# Reading a nanobody interface with RsfS

The target is the ribosomal silencing factor RsfS from Fibrobacterota.

Target sequence: MKNTAEKPLGGKELVDVVVKSAQEKLAEEIVVIDISELHGTADWFIICQGDNTVHNSAIAGGIVGSTKELGTRPWREEGSEEGRWVLIDYSDVVVHIMLPELRTYYDLEELWSKGKRTDIPGASS

Starting nanobody, numbered sequentially along the chain: QLQLVESGGGLVQAGGSMRLSCAASRNISDFLVGWHRQAPGKQRELVAKIYDDTISYADSVKGRFTISRDNTKNTVYLQMNSLKVEDTAVYYCAALDLSRPAEYWGQGTQVTVSS

A model of the two together, with the target as the first chain:
Amino acid sequence: MKNTAEKPLGGKELVDVVVKSAQEKLAEEIVVIDISELHGTADWFIICQGDNTVHNSAIAGGIVGSTKELGTRPWREEGSEEGRWVLIDYSDVVVHIMLPELRTYYDLEELWSKGKRTDIPGASS
Amino acid sequence: QLQLVESGGGLVQAGGSMRLSCAASRNISDFLVGWHRQAPGKQRELVAKIYDDTISYADSVKGRFTISRDNTKNTVYLQMNSLKVEDTAVYYCAALDLSRPAEYWGQGTQVTVSS
């Protein structure tokens, strides 16, 4: 018996679902940054990478699918068809999925170095 | 919908200084703004970037170049000191809207450092 009246995910609970879904799709170099004290519109930044554009699109699809099954849809999703740089915006949680060369070039995690950073171990940990 | 115009480039002797300006057609205070350069036959490289309170530089320019911004003028600057011949390149300003994501680029300005 399905219960479709479940409360939407938010905050750390949403972060945990996103991270798990990314791991299940074999995303690499997953970094979570708590930016709630930095006066922005988001509380959490999640950055990860796949091997190629198809892999990035699959990671994005896995994340959105998992959160949708739990009653939560992103406010906005950008770049998933091309897969070079995907943004999934849940308002309080923002997810970036980038090709490795783009991630290295822009070094987004340096921008939030004042936040509380957690490096997520690979799926085997 | 966002236009960026670089200015301030030109010819300068090695050891000299030059200041580049990047004027935006609208407010870019929430953007990651970077100075990039491309020398003939080389790949484009990011030499300096600024986002909110965070500034970083490529190792090749650290200590010689300074990025700054004036949000009241929608302008980002690159002060280049102790210029070397290897700094010769077309310099591009780029603004990155992290929320889209979207990149907006200027047309570039030539910097030539003579020995």
């Amino acid at each position: 018996m399905k219960n479709t009246a479940e409360k939407p995910l938010g905050g750390k609970e949403l972060v945990d679902v996103v991270v798990k879904s990314a791991q299940e799709k074999l995303a690499e170099e997953i970094v979570v940054i708590d930016i709630s004290e930095l006066h922005g519109t988001a509380d959490w930044f999640i950055i990860c990478q796949g091997d190629n554009t198809v892999h990035n699109s699959a990671i994005a699809g896995g994340i959105v699918g998992s959160t949708k099954e739990l009653g939560t849809r992103p406010w906005r999703e950008e770049g998933s068809e091309e897969g070079r740089w995907v943004l999934i915006d849940y308002s309080d949680v923002v997810v970036h999925i980038m090709l490795p060369e783009l991630r290295t070039y822009y070094d987004l995690e340096e921008l939030w170095s004042k936040g509380k950073r957690t490096d997520i171990p690979g799926a085997s940990s | 919908q966002l236009q960026l115009v670089e200015s301030g480039g030109g010819l300068v002797q090695a050891g000299g200084s030059m200041r580049l300006s990047c004027a935006a057609s609208r407010n870019i205070s929430d953007f990651l703004v970077g100075w990039h350069r491309q020398a003939p036959g080389k790949q484009r490289e990011l030499v300096a970037k600024i986002y909110d309170d965070t500034i970083s530089y490529a190792d090749s320019v650290k200590g010689r170049f300074t990025i700054s911004r004036d949000n009241t003028k929608n302008t980002v600057y690159l002060q280049m000191n102790s210029l070397k011949v290897e700094d010769t390149a077309v310099y591009y300003c780029a603004a990155l809207d992290l929320s889209r994501p979207a990149e907006y680029w200027g047309q570039g300005t030539q910097v030539t450092v003579s020995s």

All structures and binding outcomes here come from computation, not from measurement.

## Around the target's Trp85

Problem: The binder takes three changes: Leu32 to Ile, Asp53 to Gly and Leu96 to Trp. Leu32 in CDR1 rests on target Leu111, Asp53 in CDR2 has no steady partner, and Leu96 in CDR3 lies against target Trp85 and Tyr106. How should this variant rank against the starting design?

Solution: Far below it in predicted binding. The model cannot place the variant reliably. Tryptophan may be too bulky beside two aromatic rings, but the other changes could also contribute.

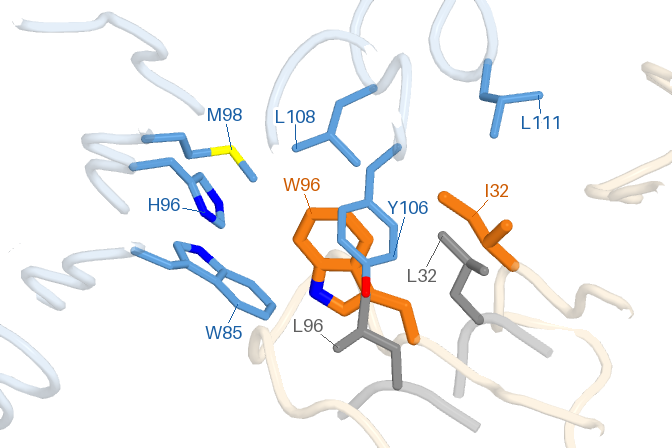
Leu96 to Trp and Leu32 to Ile are shown near target Trp85, Tyr106 and Leu111, with old side chains gray, new ones orange and target residues blue. The close-ups each come from a single predicted structure, whose polar contacts are dashed; the text follows the consensus of the predictions, so the two can differ.

Problem: In CDR3, Leu96 and Pro101 both touch target Trp85, and the backbone of Ser99 hydrogen-bonds to target Arg76. Do Leu96 to Trp, Ser99 to Asp and Pro101 to Trp improve predicted binding?

Solution: No, it is predicted to be worse, so the start remains the running best. The new contacts are uncertain, though two added indole rings could crowd target Trp85.

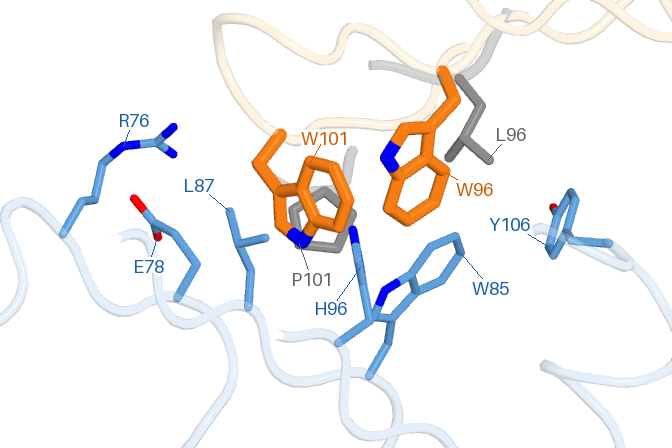
Pro101 to Trp and Leu96 to Trp are laid onto the earlier pose, near target Trp85, Leu87 and Tyr106.

Problem: Binder Ile28 and Ser29 in CDR1 make no lasting target contact, while Pro101 leans on target Trp85. Do Ile28 to Val, Ser29 to Ala and Pro101 to Ala weaken predicted binding?

Solution: No, it is predicted to be far stronger, and all three changes carry forward into the new running best. Ala101 still meets target Trp85, binder Leu98 gains target Leu108, and binder Arg100 forms a salt bridge with target Glu78, despite nearing the positive target Arg76. Removing proline's backbone constraint may let CDR3 settle better, although the CDR1 changes could share the credit.

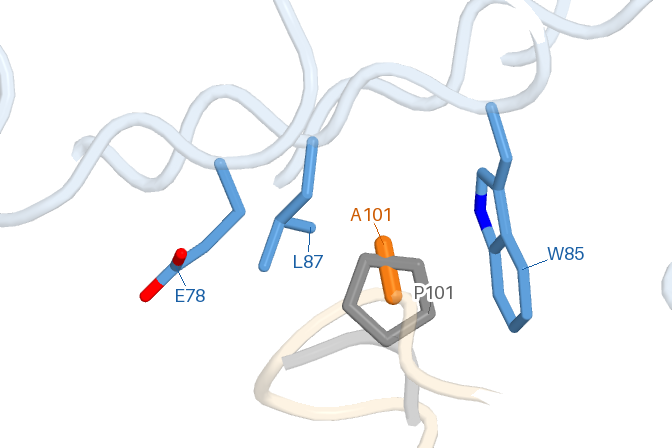
Pro101 to Ala is shown with target Glu78, Trp85 and Leu87.

Problem: Binder Ser99 holds target Arg76 through its backbone, and Ala102 in CDR3 grazes target Trp85. Would Ser99 to Asp with Ala102 to Leu make the binder better?

Solution: Probably not; it looks far worse. Asp99 keeps the backbone hydrogen bond and Leu102 the same faint touch, so the contacts do not explain the drop.

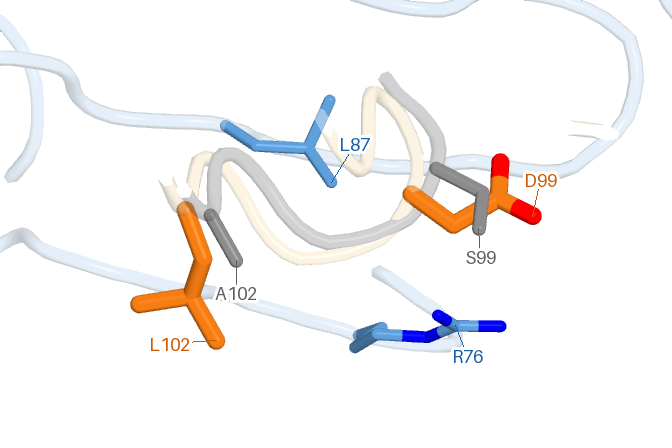
Ser99 to Asp and Ala102 to Leu appear with target Arg76 and Leu87.

## Polar and nonpolar contacts across the loops

Problem: This variant changes Tyr51 to Thr, Ser56 to Asn and Arg100 to Gly. In CDR2, Tyr51 covers target Leu111 and Ser56 now only brushes target Glu110; in CDR3, Arg100 pairs with target Glu78. How should it rank against the running best?

Solution: Far below it, by prediction. No dependable binding geometry emerges. Glycine cannot form the salt bridge and threonine offers much less surface than tyrosine, so both loops plausibly lose their hold.

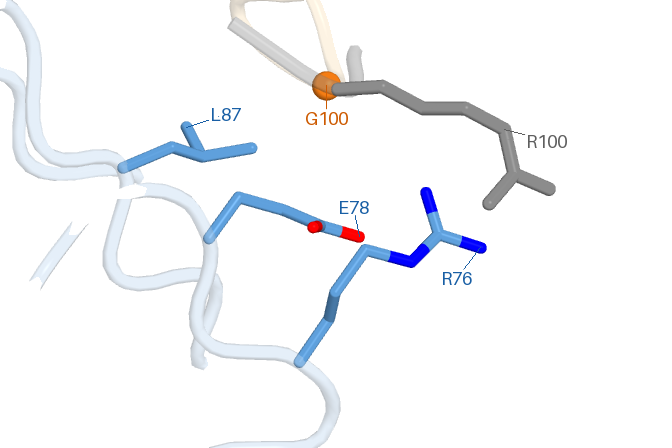
Arg100 to Gly is overlaid on the earlier pose, beside target Arg76, Glu78 and Leu87.

Problem: Binder Ser56 skims target Glu110, Leu98 nestles against target Trp85 and Leu108, and Arg100 bridges to target Glu78. Do Ser56 to Lys, Leu98 to Lys and Arg100 to Gln raise predicted binding?

Solution: No, computed binding is far worse, and the binder's placement is unresolved. A likely cost is putting a charge into a nonpolar contact at position 98 while removing a paired charge at 100.

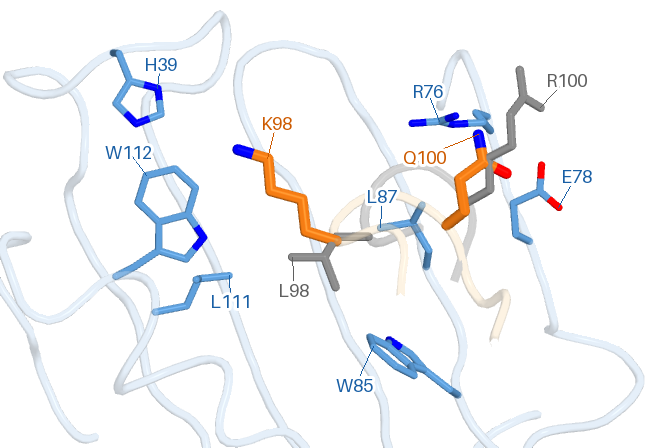
Leu98 to Lys and Arg100 to Gln are drawn with target Glu78, Trp85, Leu111 and Trp112.

Problem: Binder Ser56 lies at the edge of target Glu110. Leu96 and Glu103 in CDR3 both contact target Trp85 and Tyr106, and Glu103 adds a hydrogen bond to that tyrosine and a salt bridge to target Arg84. Do Ser56 to Asn, Leu96 to Val and Glu103 to Ile weaken modelled binding?

Solution: Yes, it is predicted to be far weaker, with no trustworthy structure for the complex. Isoleucine can make neither of glutamate's polar bonds, and the shorter valine may fall short of the rings.

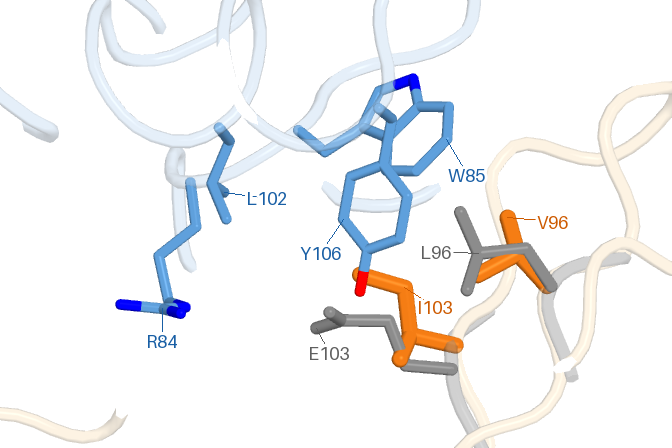
Glu103 to Ile and Leu96 to Val appear beside target Arg84, Trp85 and Tyr106.

Problem: Binder Phe31 in CDR1 has no regular target partner, Arg100 pairs with target Glu78, and Ala101 sits on target Trp85. Would Phe31 to Leu, Arg100 to Ile and Ala101 to Pro make the binder better?

Solution: Probably not; the prediction is far worse. Pro101 still meets target Trp85, but Ile100 hardly reaches target Arg76 and Glu78. The missing salt bridge and the returning proline are both reasonable suspects.

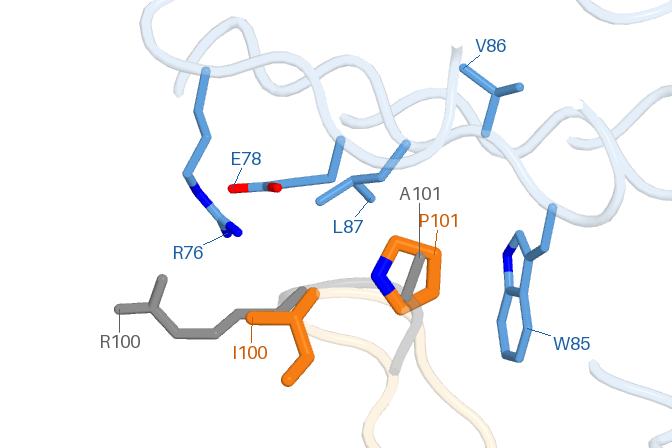
Ala101 to Pro and Arg100 to Ile are shown near target Arg76, Glu78 and Trp85.

Problem: The binder changes are Leu32 to Phe, Tyr51 to Trp and Glu103 to Trp. Leu32 and Tyr51 share target Leu111, while Glu103 engages target Arg84, Trp85 and Tyr106. Where should this variant rank against the running best?

Solution: Far below it in predicted binding, and the model settles on no clear arrangement. Two enlarged side chains may compete for room at target Leu111, and Trp103 has no charge to offer target Arg84.

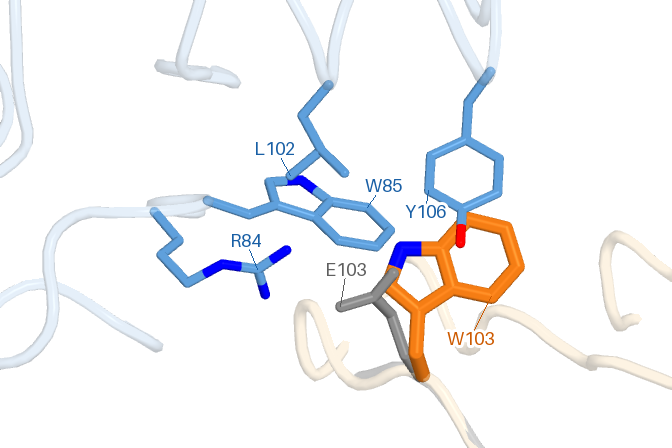
Glu103 to Trp is placed on the earlier pose, among target Arg84, Trp85, Leu102 and Tyr106.

## CDR3 along the target's strands

Problem: In CDR3, Asp97 lightly touches target Trp85, Ala101 rests against the same residue, and the Ser99 backbone bonds to target Arg76. Do Asp97 to Met, Ser99 to Trp and Ala101 to Phe improve predicted binding?

Solution: No, it is predicted to fall sharply. Trp99 meets target Phe45, Phe101 spans target Trp85 and Leu87, and Met97 has no steady partner. However, the hydrogen bond to target Arg76 and the salt bridge to target Glu78 disappear, as does the packing of binder Glu103 against target Tyr106. The added nonpolar contact apparently cannot repay those losses.

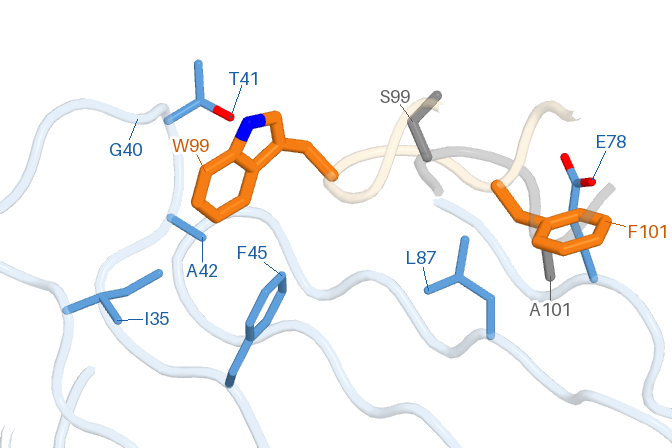
Ser99 to Trp and Ala101 to Phe are drawn with target Phe45, Glu78 and Leu87.

Problem: Binder Leu96 lies against target Trp85 and Tyr106, and Ala101 also contacts that tryptophan. Do Leu96 to Asp and Ala101 to Trp weaken predicted binding?

Solution: Yes, it is expected to be far weaker. The new contacts cannot be read with confidence. Burying aspartate against aromatic rings is generally costly, and position 101 may lack room for tryptophan.

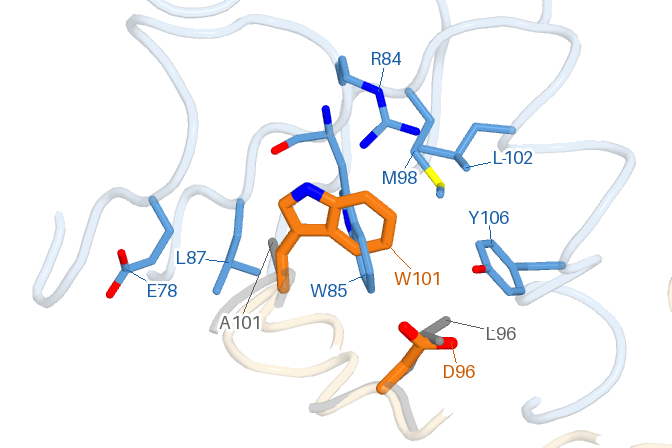
Ala101 to Trp and Leu96 to Asp are superimposed on the earlier pose, near target Trp85, Leu87 and Tyr106.

Problem: Binder Ser56 and Asp97 make glancing contact with target Glu110 and Trp85 respectively, while Leu96 presses on target Trp85 and Tyr106. Would Ser56 to Tyr, Leu96 to Asn and Asp97 to Glu make the binder better?

Solution: Probably not; it looks far worse, and its position on the target is uncertain. Asparagine roughly resembles leucine in shape but is polar, which suggests, without isolating the effect, that position 96 needs a nonpolar surface.

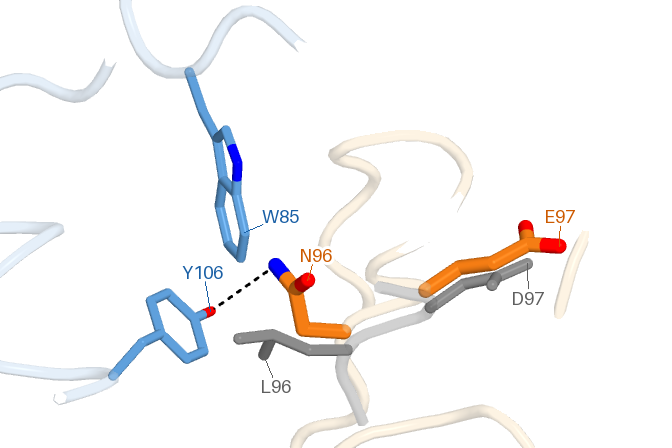
Leu96 to Asn and Asp97 to Glu appear beside target Trp85 and Tyr106.

Problem: Binder Arg100 pairs with target Glu78 close to target Arg76, and Ala102 just reaches target Trp85. How should a variant with Arg100 to Trp and Ala102 to Gln rank against the running best?

Solution: Far below it, as computed. Trp100 lies across target Arg76 and Glu78, and Gln102 keeps the marginal contact. The salt bridge seems to be worth more than relief from the neighboring positive charge, although position 102 may also matter.

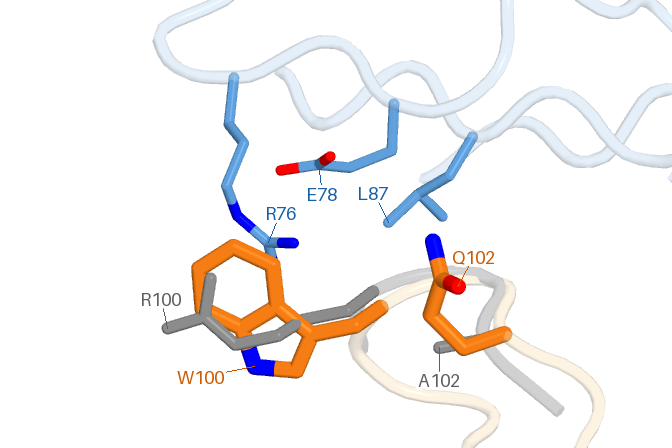
Arg100 to Trp and Ala102 to Gln are shown with target Arg76, Glu78 and Leu87.

Problem: Lys49 in CDR2 hydrogen-bonds to the backbone of target Tyr106 and forms a salt bridge with target Glu110. Binder Arg100 pairs with target Glu78, and Ala101 touches target Trp85. Do Lys49 to Arg, Arg100 to Lys and Ala101 to Tyr strengthen predicted binding?

Solution: No, modelled binding is far worse, with no well-defined complex. Both charges survive, so the cause may be their altered reach and shape, or the bulk of Tyr101.

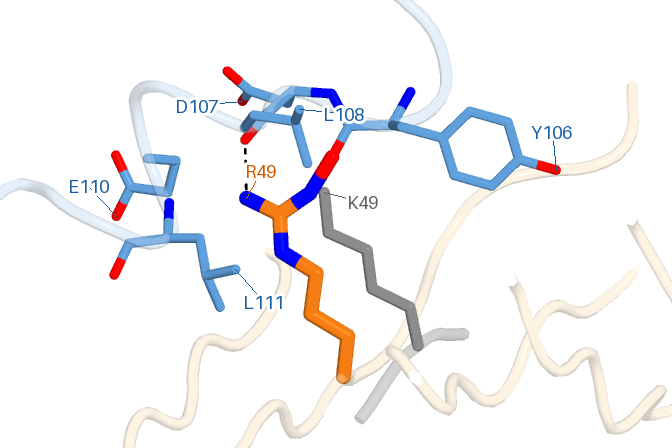
Lys49 to Arg is drawn near target Tyr106, Asp107 and Glu110.

Problem: Binder Ser56 brushes target Glu110, while Leu96 and Leu98 together cover target Trp85, Tyr106 and Leu108. Do Ser56 to Gly, Leu96 to Ser and Leu98 to Asn weaken predicted binding?

Solution: Yes, it is predicted to be far weaker, and no reliable placement is found. Replacing both leucines with smaller polar residues probably strips away much of the hydrophobic center of the interface.

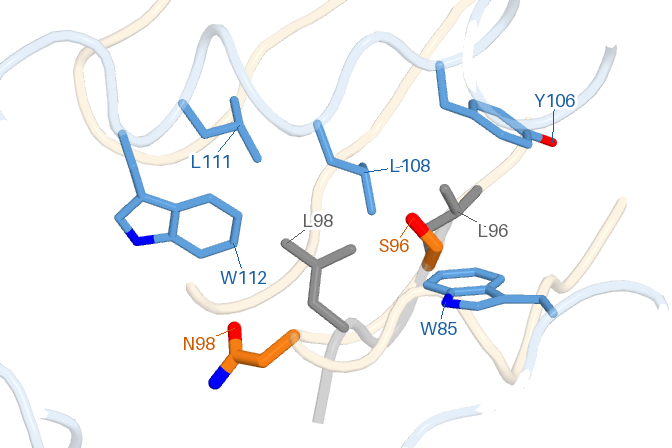
Leu98 to Asn and Leu96 to Ser are laid onto the earlier pose, with target Trp85, Tyr106 and Leu108.

## Near the target's Glu110 and Glu78

Problem: Binder Ala29 has no stable target contact, Ser56 grazes target Glu110, and Ala101 rests on target Trp85. Would Ala29 to Ser, Ser56 to Thr and Ala101 to Pro make the binder better?

Solution: Probably not; it looks far worse. Thr56 sits against target Glu110, Pro101 touches target Glu78 and Trp85, and in the binder's framework Trp105 replaces Leu46 against target Tyr105. These contacts do not explain the loss. Restoring proline may constrain CDR3 unfavorably, but Ser29 returns with it.

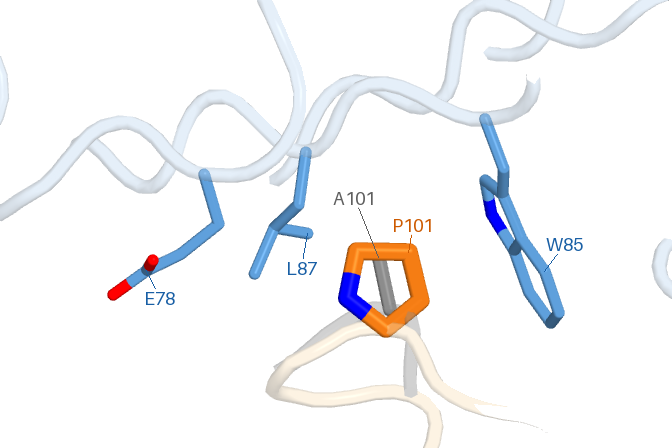
Ala101 to Pro appears with target Glu78, Trp85 and Leu87.

Problem: In CDR2, Asp52 has no consistent target partner and Ser56 only skims target Glu110. How should a variant with Asp52 to Arg and Ser56 to Thr rank against the running best?

Solution: Above it in predicted binding, so both changes join the running best. Thr56 lies against target Glu110 and hydrogen-bonds to it, while Arg52 lightly touches target His39, Gly40 and Trp112. Binder Tyr51 gains target Trp112, and binder Trp105 hydrogen-bonds to target Tyr106 and takes over from binder Leu46 at target Tyr105. Threonine's methyl group may add contact and orient its hydroxyl. Neither change is tested alone, however, and Thr56 also appears in the previous, much poorer variant.

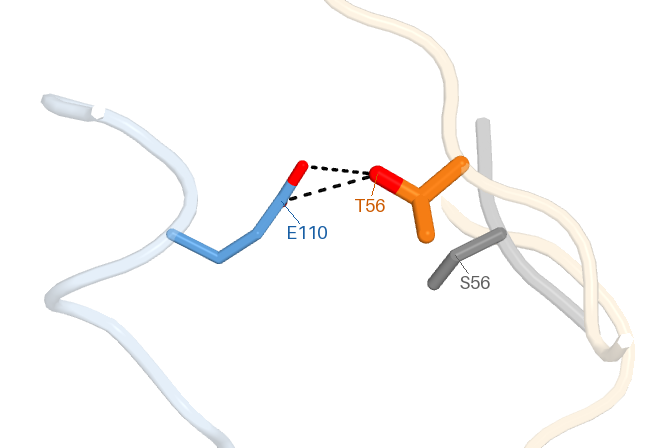
Ser56 to Thr is shown beside target Glu110.

Problem: Binder Lys49 links the backbone of target Tyr106 with target Glu110, and Asp97 faintly contacts target Trp85. Do Lys49 to Arg and Asp97 to Phe weaken predicted binding?

Solution: Yes, it is computed to be far weaker, and the bound geometry is uncertain. Both variants containing Arg49 fare badly, suggesting that its broad guanidinium group fits less well than lysine's compact tip, though each carries other changes.

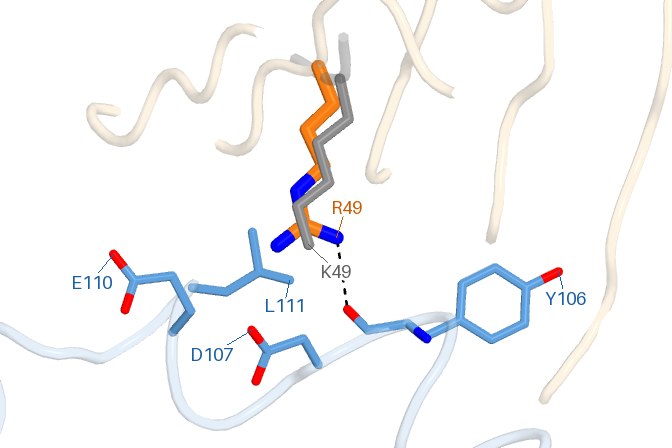
Lys49 to Arg appears among target Tyr106, Asp107, Glu110 and Leu111.

Problem: Binder Arg52 brushes target His39, Gly40 and Trp112, while Arg100 lies along target Arg76 and pairs with target Glu78. Would Arg52 to Thr and Arg100 to Trp make the binder better?

Solution: Probably not; the prediction is far worse. Thr52 finds no steady partner, and Trp100 covers target Arg76 and Glu78 without a salt bridge. Binder Leu98 gains target Trp112, but binder Lys49 and Thr56 lose their polar bonds to target Glu110, and binder Trp105 loses its hydrogen bond to target Tyr106. These scattered polar losses probably outweigh the new packing.

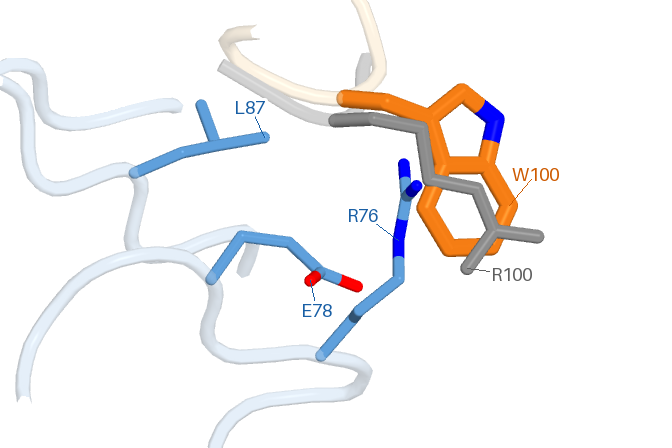
Arg100 to Trp is drawn with target Arg76, Glu78 and Leu87.

## The whole interface

The overall best design carries Ile28 to Val, Ser29 to Ala, Asp52 to Arg, Ser56 to Thr and Pro101 to Ala. Its interface is confidently modelled, and it is predicted to bind far better than the start.

Final nanobody: QLQLVESGGGLVQAGGSMRLSCAASRNVADFLVGWHRQAPGKQRELVAKIYRDTITYADSVKGRFTISRDNTKNTVYLQMNSLKVEDTAVYYCAALDLSRAAEYWGQGTQVTVSS

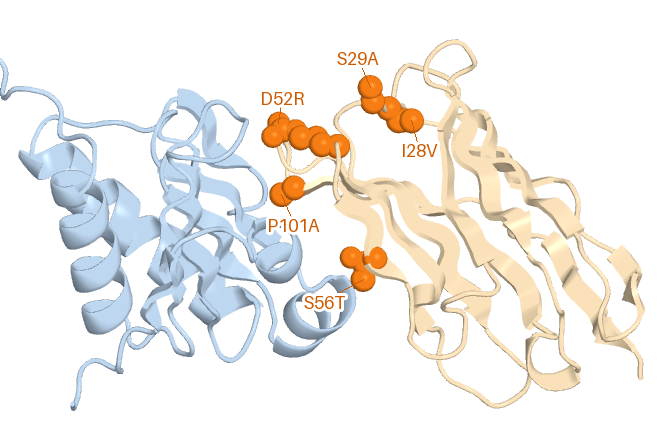
The final complex shows the target in pale blue and the binder in pale orange, with side chains that differ from the start as orange spheres.

Because the changes come in groups, the preference at any one position is an inference. The predictions favor a nonpolar center of moderate bulk: binder Leu96 and Leu98 over target Trp85, Tyr106 and Leu108, with a small Ala101 beside that tryptophan. Binder Leu32 and Tyr51 cover target Leu111, and the binder's framework His36 and Trp105 meet target Tyr105.

Around that center they favor closely matched polar partners. Binder Arg100 pairs with target Glu78, binder Glu103 with target Arg84 and Tyr106, and binder Lys49 and Thr56 with target Glu110, while the backbone of binder Ser99 holds target Arg76. Binder Val28, Ala29 and Arg52 accompany the gains despite making little or no direct contact.

The predictions disfavor polar replacements for the binder's Leu96 and Leu98, tryptophan at 96, proline or aromatic rings at 101, and larger side chains at 97, 99 and 102. They also favor leaving binder Lys49, Arg100 and Glu103 intact, since every variant that alters one of them ranks far lower, even when the charge is preserved.